Engineer: What is the target, and where does the binder sit?

Analyst: It is an ACB domain-containing protein from Polarella glacialis, possibly just one domain of it. The binder, a nanobody, sits against its helices. All structures and binding effects here are computed predictions, not experimental findings.

Engineer: The target sequence is: MAGLEERYQKAVAFVGAWDAGKTMPNDRKLLCYGFFKQAAVGDVDSDQPYAVQFEKRSKWDAWNAVKGMSKEDAMKNYIEELEKQIKDFDPQNSGF

The starting nanobody is: EVQLVESGGGLVQPGGSLRLSCAASGSISNIVLMAWYRQAPGKGRELVAGIFNDDRIFYADSVKGRFTISRDNAKNTLYLQMNSLRPEDTAVYYCAFLVDFKTETMLYTYWGQGTLVTVSS

Co-folded model of the target and the binder:
């Protein structure tokens, strides 16, 4: 628990300074976004935005896709997805 | 237009202390994480410490027990108390506020300009 939460926190902070991550495909960015919201807030409790609100709807859909996941599991999945993204898009980066 | 301004850097001898501050020049909503990063010459920028909006705190292993992060939520001000400083702590220290903008698919980062900390005899 304590080690997981600390690793997760470092992962979120890593993304904040990660330039290579800014140019990834949006669907990969949205995976981490969904896990982040589930870990931080829990289940989404708002209505799906209209399709014309593209970014808002994509973010909502990513969060809704992980509805029901525990905060602990959301943290684990965030870390795992980020590790894959580093390997896929910035393999020379030593990580977090 | 929001700017983060760091202060408190300087030259200090090994074993000394410094206190860094970071203040926002404007109003920022939806802050998720306030953090300090540092960059030594010839190296990448590395995380030092962070505090989440729910007050969870973390530190890089290299600074645990020596550095303390804190904040003043009313003023959107972030602090770093650095004790028992070592030459390897020499770096430019940056504050960053990570924000969940609805129009962005990733967290957006506001960066400060950096403040130099030099630890040398």
């Amino acid at each position: 628990m304590a080690g997981l939460e600390e690793r997760y926190q470092k992962a979120v902070a890593f993304v904040g300074a990660w330039d290579a991550g800014k140019t990834m495909p949006n669907d990969r960015k949205l995976l981490c976004y969904g896990f982040f919201k589930q870990a931080a807030v829990g289940d989404v409790d708002s209505d799906q935005p209209y399709a014309v609100q593209f970014e808002k709807r994509s973010k909502w859909d990513a969060w809704n896709a992980v509805k029901g996941m525990s905060k602990e599991d959301a943290m684990k999945n965030y870390i795992e997805e980020l590790e894959k993204q580093i390997k896929d898009f910035d393999p020379q980066n030593s990580g977090f | 237009e929001v700017q983060l301004v760091e202060s408190g850097g300087g030259l200090v001898q090994p074993g000394g202390s410094l206190r860094l501050s970071c203040a926002a020049s404007g109003s920022i909503s939806n802050i998720v994480l306030m953090a300090w990063y540092r960059q030594a010459p010839g190296k990448g920028r590395e995380l030092v410490a962070g505090i989440f909006n729910d007050d969870r705190i973390f530190y890089a292993d290299s600074v645990k027990g020596r550095f303390t992060i804190s904040r003043d939520n009313a003023k959107n001000t972030l602090y770093l108390q650095m004790n028992s400083l070592r030459p390897e702590d020499t770096a430019v220290y940056y504050c960053a506020f990570l924000v969940d903008f609805k129009t962005e698919t990733m967290l957006y980062t506001y960066w400060g300009q950096g403040t130099l900390v030099t630890v040398s005899s």

Numbering runs sequentially along each chain, without an antibody scheme. Each candidate is compared with the parent sequence, the best design so far. Would changing aspartate 100 to asparagine let the nanobody outcompete its parent?

Analyst: No, it is predicted to lose. Asp100, in the CDR3 loop, forms salt bridges with target Lys37 and Lys59. Asparagine is similar in size but neutral, and the candidate has no reliable placement on the target, which suggests the charge matters.

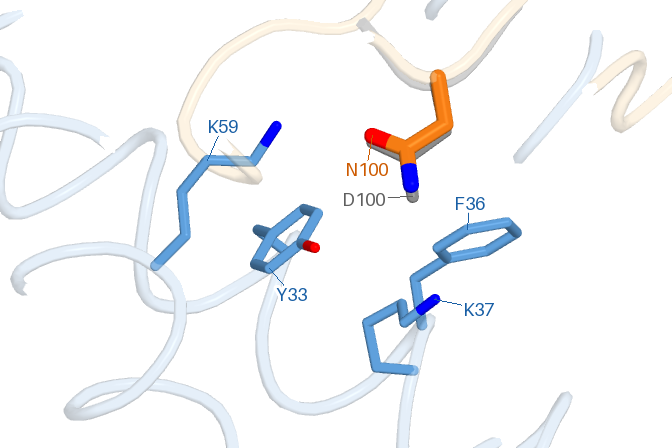
Aspartate 100 to asparagine, overlaid on the parent's pose near target Lys37 and Lys59, with the old side chain gray, the new orange and target residues blue. Throughout, dashed lines are the polar contacts of just the one model drawn; a bond that most other predictions lack is treated as absent in the text.

Engineer: Should threonine 105 to isoleucine be considered a downgrade?

Analyst: No, a predicted upgrade, and it carries forward. In CDR3, Thr105 rests against target Lys29 and Leu30. Isoleucine keeps both and reaches target Asn26, so a larger nonpolar side chain probably fills this patch better. Binder Lys64 also ends up near the like-charged target Lys10.

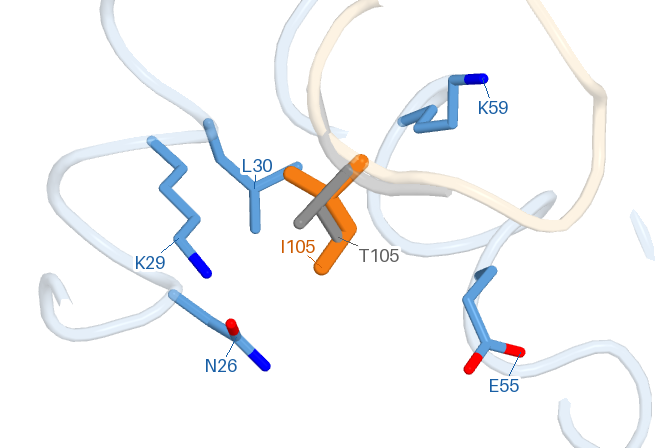
Threonine 105 to isoleucine, beside target Asn26, Lys29 and Leu30.

Engineer: Is the binder improved by aspartate 100 to phenylalanine together with threonine 109 to tyrosine?

Analyst: It appears not; predicted binding worsens sharply. These CDR3 replacements remove Asp100's charge and the threonine that hydrogen-bonds to the backbone of target Gly16. No dependable binding geometry emerges, and their effects can't be separated here.

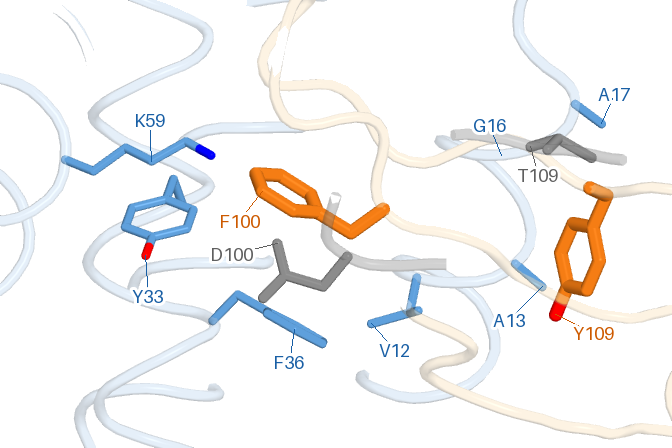
Aspartate 100 to phenylalanine and threonine 109 to tyrosine, with target Gly16, Tyr33 and Lys59.

Engineer: Would aspartate 100 to tyrosine, alone, outcompete the parent sequence?

Analyst: No, it is expected to lose heavily, and its placement is uncertain. A bulky neutral ring can't replace the salt bridges to the target's lysines, and may also crowd the site.

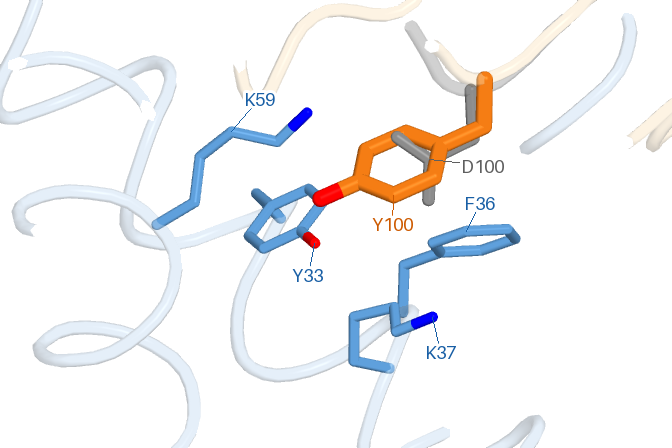
Aspartate 100 to tyrosine, overlaid on the parent's pose near target Tyr33, Lys37 and Lys59.

Engineer: Does valine 32 to isoleucine count as a downgrade?

Analyst: Yes, a predicted downgrade. Either side chain at this CDR1 position lies against target Phe36, so the contacts don't explain the loss. Perhaps there is little room for an extra carbon.

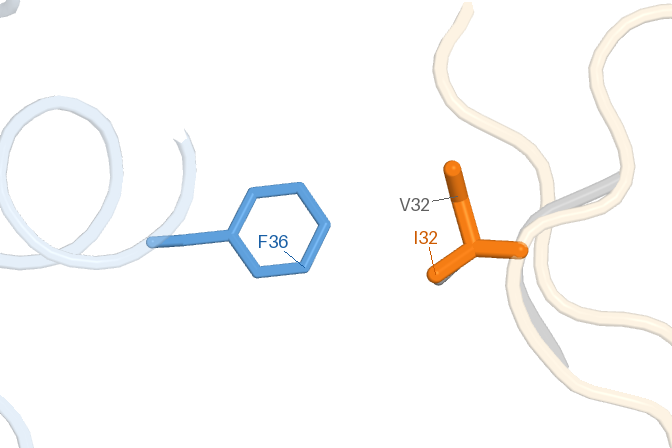
Valine 32 to isoleucine, beside target Phe36.

Engineer: Does pairing aspartate 100 to glutamate with leucine 107 to aspartate improve the binder?

Analyst: It appears not; modelled binding is much worse, with no trustworthy pose. Glutamate keeps the charge but lengthens its reach, while aspartate puts a charge where CDR3's Leu107 covered target Phe36. Either could be responsible.

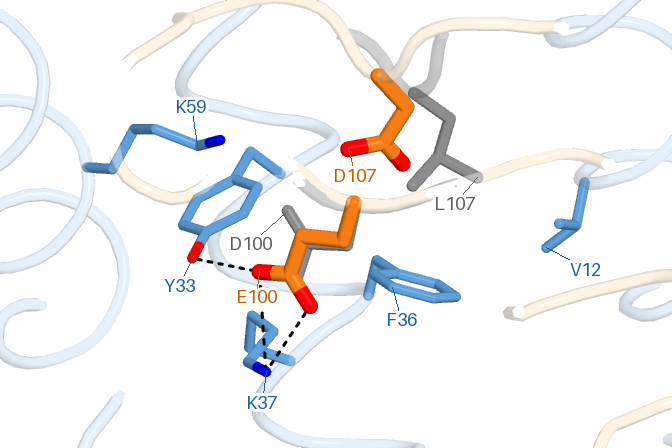
Aspartate 100 to glutamate and leucine 107 to aspartate, with target Phe36, Lys37 and Lys59.

Engineer: Would the threonine 103 to aspartate candidate beat the parent sequence?

Analyst: Plausibly not; they are predicted to be evenly matched. This CDR3 position only grazes target Glu55 before and after, probably too lightly for charge to count. Thr103 stays.

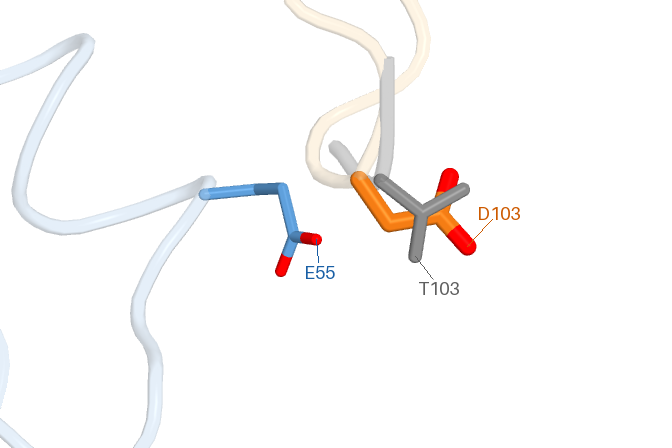
Threonine 103 to aspartate, near target Glu55.

Engineer: Is tyrosine 59 to tryptophan, with leucine 107 to asparagine, a downgrade?

Analyst: Yes, a large one in the predictions, and the complex can't be placed with confidence. Tyr59 in CDR2 merely brushes target Glu6 and Lys10, whereas Leu107 lies against target Phe36. Losing that nonpolar contact is the likelier cause, though neither replacement is isolated.

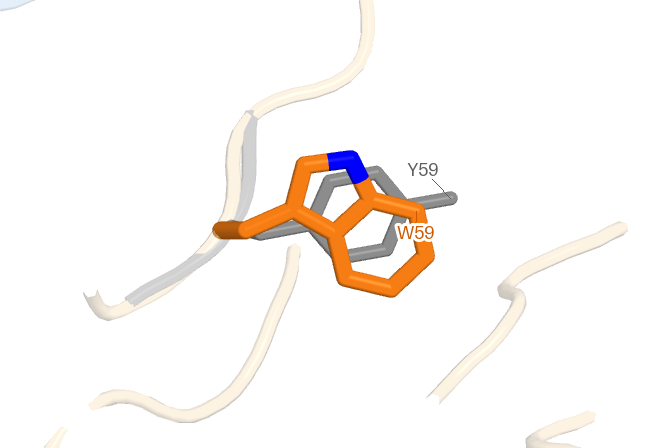
Tyrosine 59 to tryptophan, with no target residue close enough to draw.

Engineer: Is the binder improved by arginine 56 to serine?

Analyst: It appears so, by a large predicted margin, and this becomes the parent sequence. In CDR2, Arg56 leans on target Glu5 and forms a salt bridge with it; serine instead hydrogen-bonds to target Gln9. Binder Tyr37 gains packing against target Ala13, although binder Asp54 now lies near the like-charged Glu5. A short polar residue may let this face settle better, outweighing an exposed salt bridge.

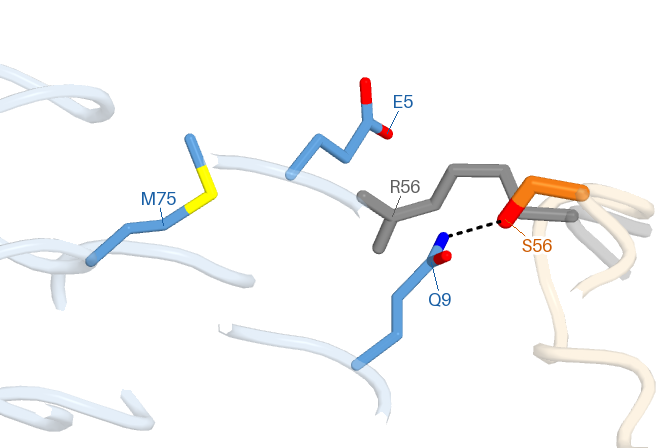
Arginine 56 to serine, with target Glu5, Gln9 and Met75.

Engineer: Would phenylalanine 58 to valine outcompete that new parent?

Analyst: Yes, it is predicted to, and it is kept. Phe58 in CDR2 contacts target Gln9, Lys10 and Ala13, and valine gives up Ala13. Contacts alone don't account for the gain; the ring may be too bulky against this helix.

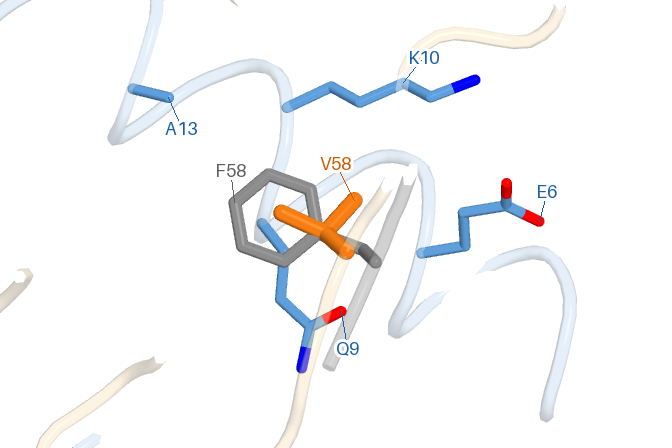
Phenylalanine 58 to valine, beside target Gln9, Lys10 and Ala13.

Engineer: Should we consider phenylalanine 101 to alanine plus lysine 102 to aspartate a downgrade?

Analyst: No, a computed upgrade, and both CDR3 replacements carry forward. Position 101 keeps its backbone hydrogen bond to target Lys59. Position 102 loses its own, but stays against target Lys56 and now forms a salt bridge with it. Binder Ile105 picks up target Phe54, while binder Met106 leaves target Gly21. Reversing a charge beside a lysine plausibly helps, but neither replacement can take sole credit.

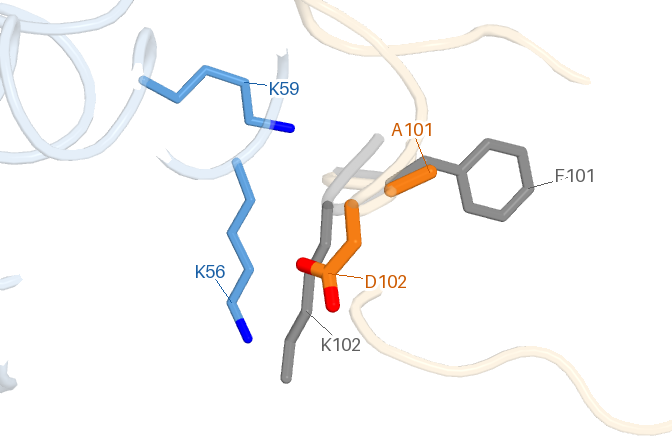
Phenylalanine 101 to alanine and lysine 102 to aspartate, with target Lys56 and Lys59.

Engineer: Does alanine 101 to serine improve the binder?

Analyst: It appears not; predicted binding hardly changes, so Ala101 stays. The backbone bond to target Lys59 persists. Binder Asp102 loses its salt bridge to target Lys56, which cautions against crediting the previous gain to that bridge alone.

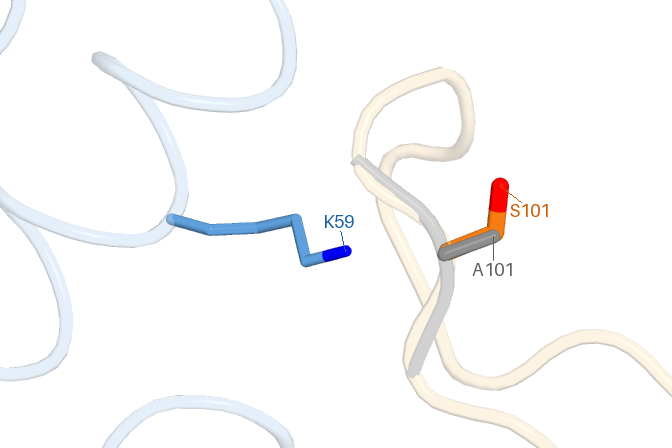
Alanine 101 to serine, beside target Lys59.

Engineer: Would alanine 101 to leucine outcompete the parent sequence?

Analyst: Plausibly not; the predictions put them level, and alanine remains. Leucine makes the same bond to target Lys59 through its backbone, which probably explains the tolerance for different side chains.

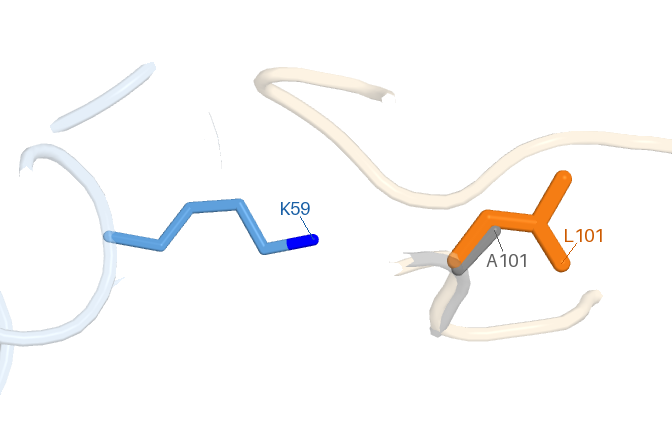
Alanine 101 to leucine, beside target Lys59.

Engineer: Is tyrosine 59 to phenylalanine a step down?

Analyst: No, essentially a lateral move in predicted binding. Both rings only skim target Glu6 and Lys10, so the hydroxyl seems to add little. The parent keeps Tyr59.

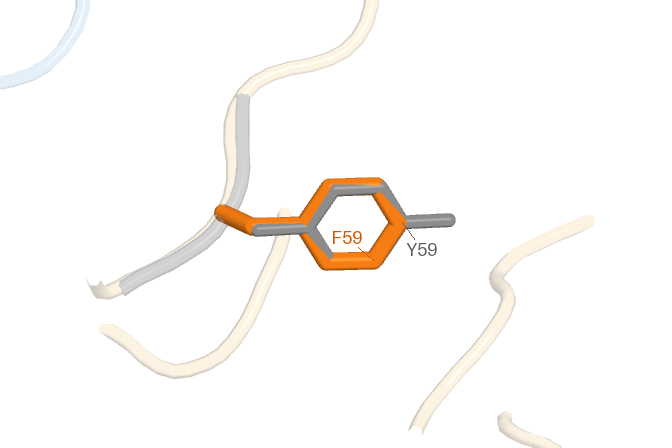
Tyrosine 59 to phenylalanine, with no target residue close enough to draw.

Engineer: Is the binder improved by leucine 33 to isoleucine along with leucine 98 to isoleucine?

Analyst: It appears not; computed binding is about the same, and both leucines stay. Position 33 in CDR1 shifts from target Ala13 to Val12, while position 98 in CDR3 nearly loses touch with target Gly16. The effects may be small, or may cancel.

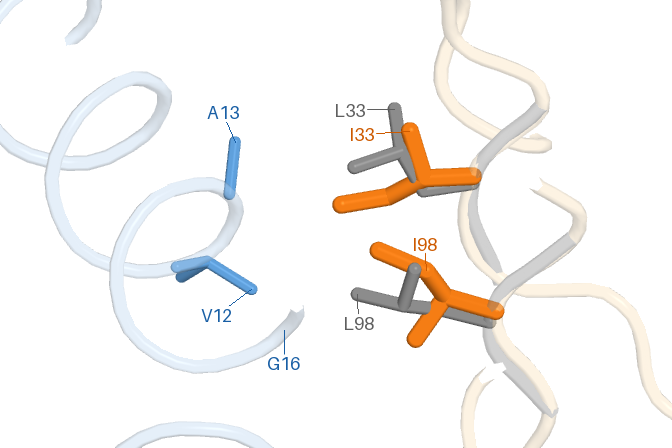
Leucines 33 and 98 to isoleucine, with target Val12, Ala13 and Gly16.

Engineer: Would threonine 109 to histidine win out over the parent sequence?

Analyst: No, it is predicted to lose. Histidine rests on target Gly16 without threonine's hydrogen bond to that backbone. Binder Leu98 also loses its Gly16 contact, and a new contact between binder Leu107 and target Tyr33 apparently doesn't compensate.

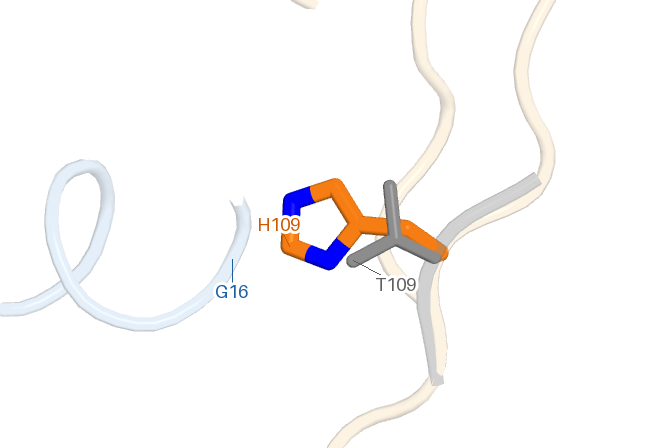
Threonine 109 to histidine, beside target Gly16.

Engineer: Should glutamate 104 to arginine be considered a downgrade?

Analyst: No, it is modelled as a lateral move, and Glu104 stays. This CDR3 residue bonds to target Lys59 through its backbone either way, which may be why charge reversal is tolerated. Binder Met106 regains target Gly21 without evident benefit.

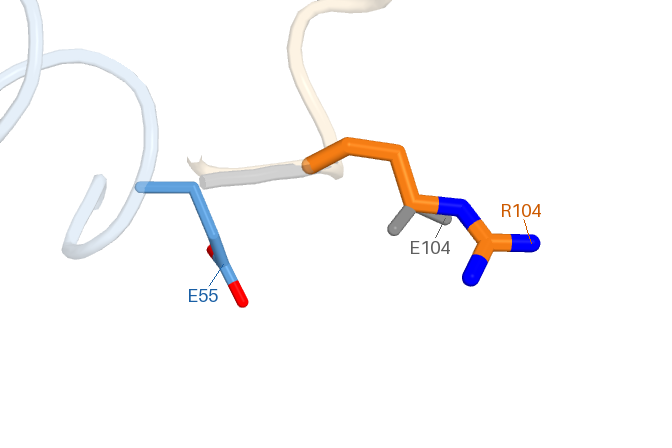
Glutamate 104 to arginine, near target Glu55.

Engineer: Which candidate ranks best overall?

Analyst: The one combining arginine 56 to serine, phenylalanine 58 to valine, phenylalanine 101 to alanine, lysine 102 to aspartate and threonine 105 to isoleucine. It is predicted to bind far better than the start, with a confidently modelled interface.

Its sequence is: EVQLVESGGGLVQPGGSLRLSCAASGSISNIVLMAWYRQAPGKGRELVAGIFNDDSIVYADSVKGRFTISRDNAKNTLYLQMNSLRPEDTAVYYCAFLVDADTEIMLYTYWGQGTLVTVSS

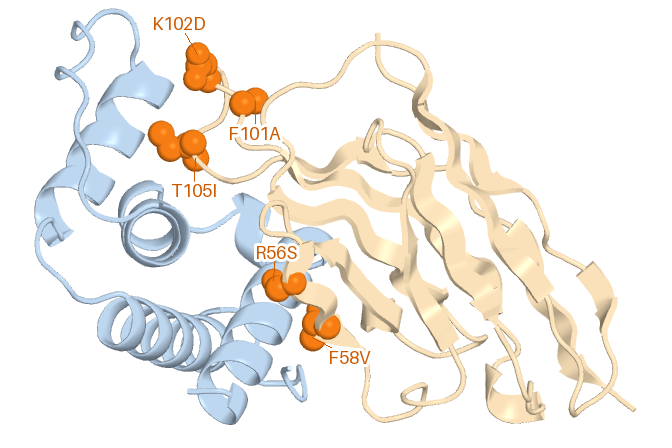
The whole final complex, with the target pale blue, the binder pale orange and side chains differing from the start as orange spheres.

Engineer: What does this target want from a binder?

Analyst: In CDR3, the predictions favor acidic residues facing the target's lysines, above all Asp100, which bridges target Lys37 and Lys59 and hydrogen-bonds to target Tyr33. Binder Asp102 opposite target Lys56 has support only as part of a pair. They also favor nonpolar side chains: Ile105 on the patch around target Leu30, and Val32 and probably Leu107 against target Phe36.

Along the target helix running through Gln9 and Gly16, they favor compact binder residues: Ser56 and Thr109 for hydrogen bonds, and Val58 for packing. Framework Tyr37, Leu47 and Trp111 also contact that helix, though no candidate varies them. Binder positions 59, 101, 103 and 104 tolerate the single replacements tried.

The predictions argue against a neutral residue at binder position 100, extra bulk at 32, 56, 58 or 109, and, from paired replacements only, a polar side chain at 107.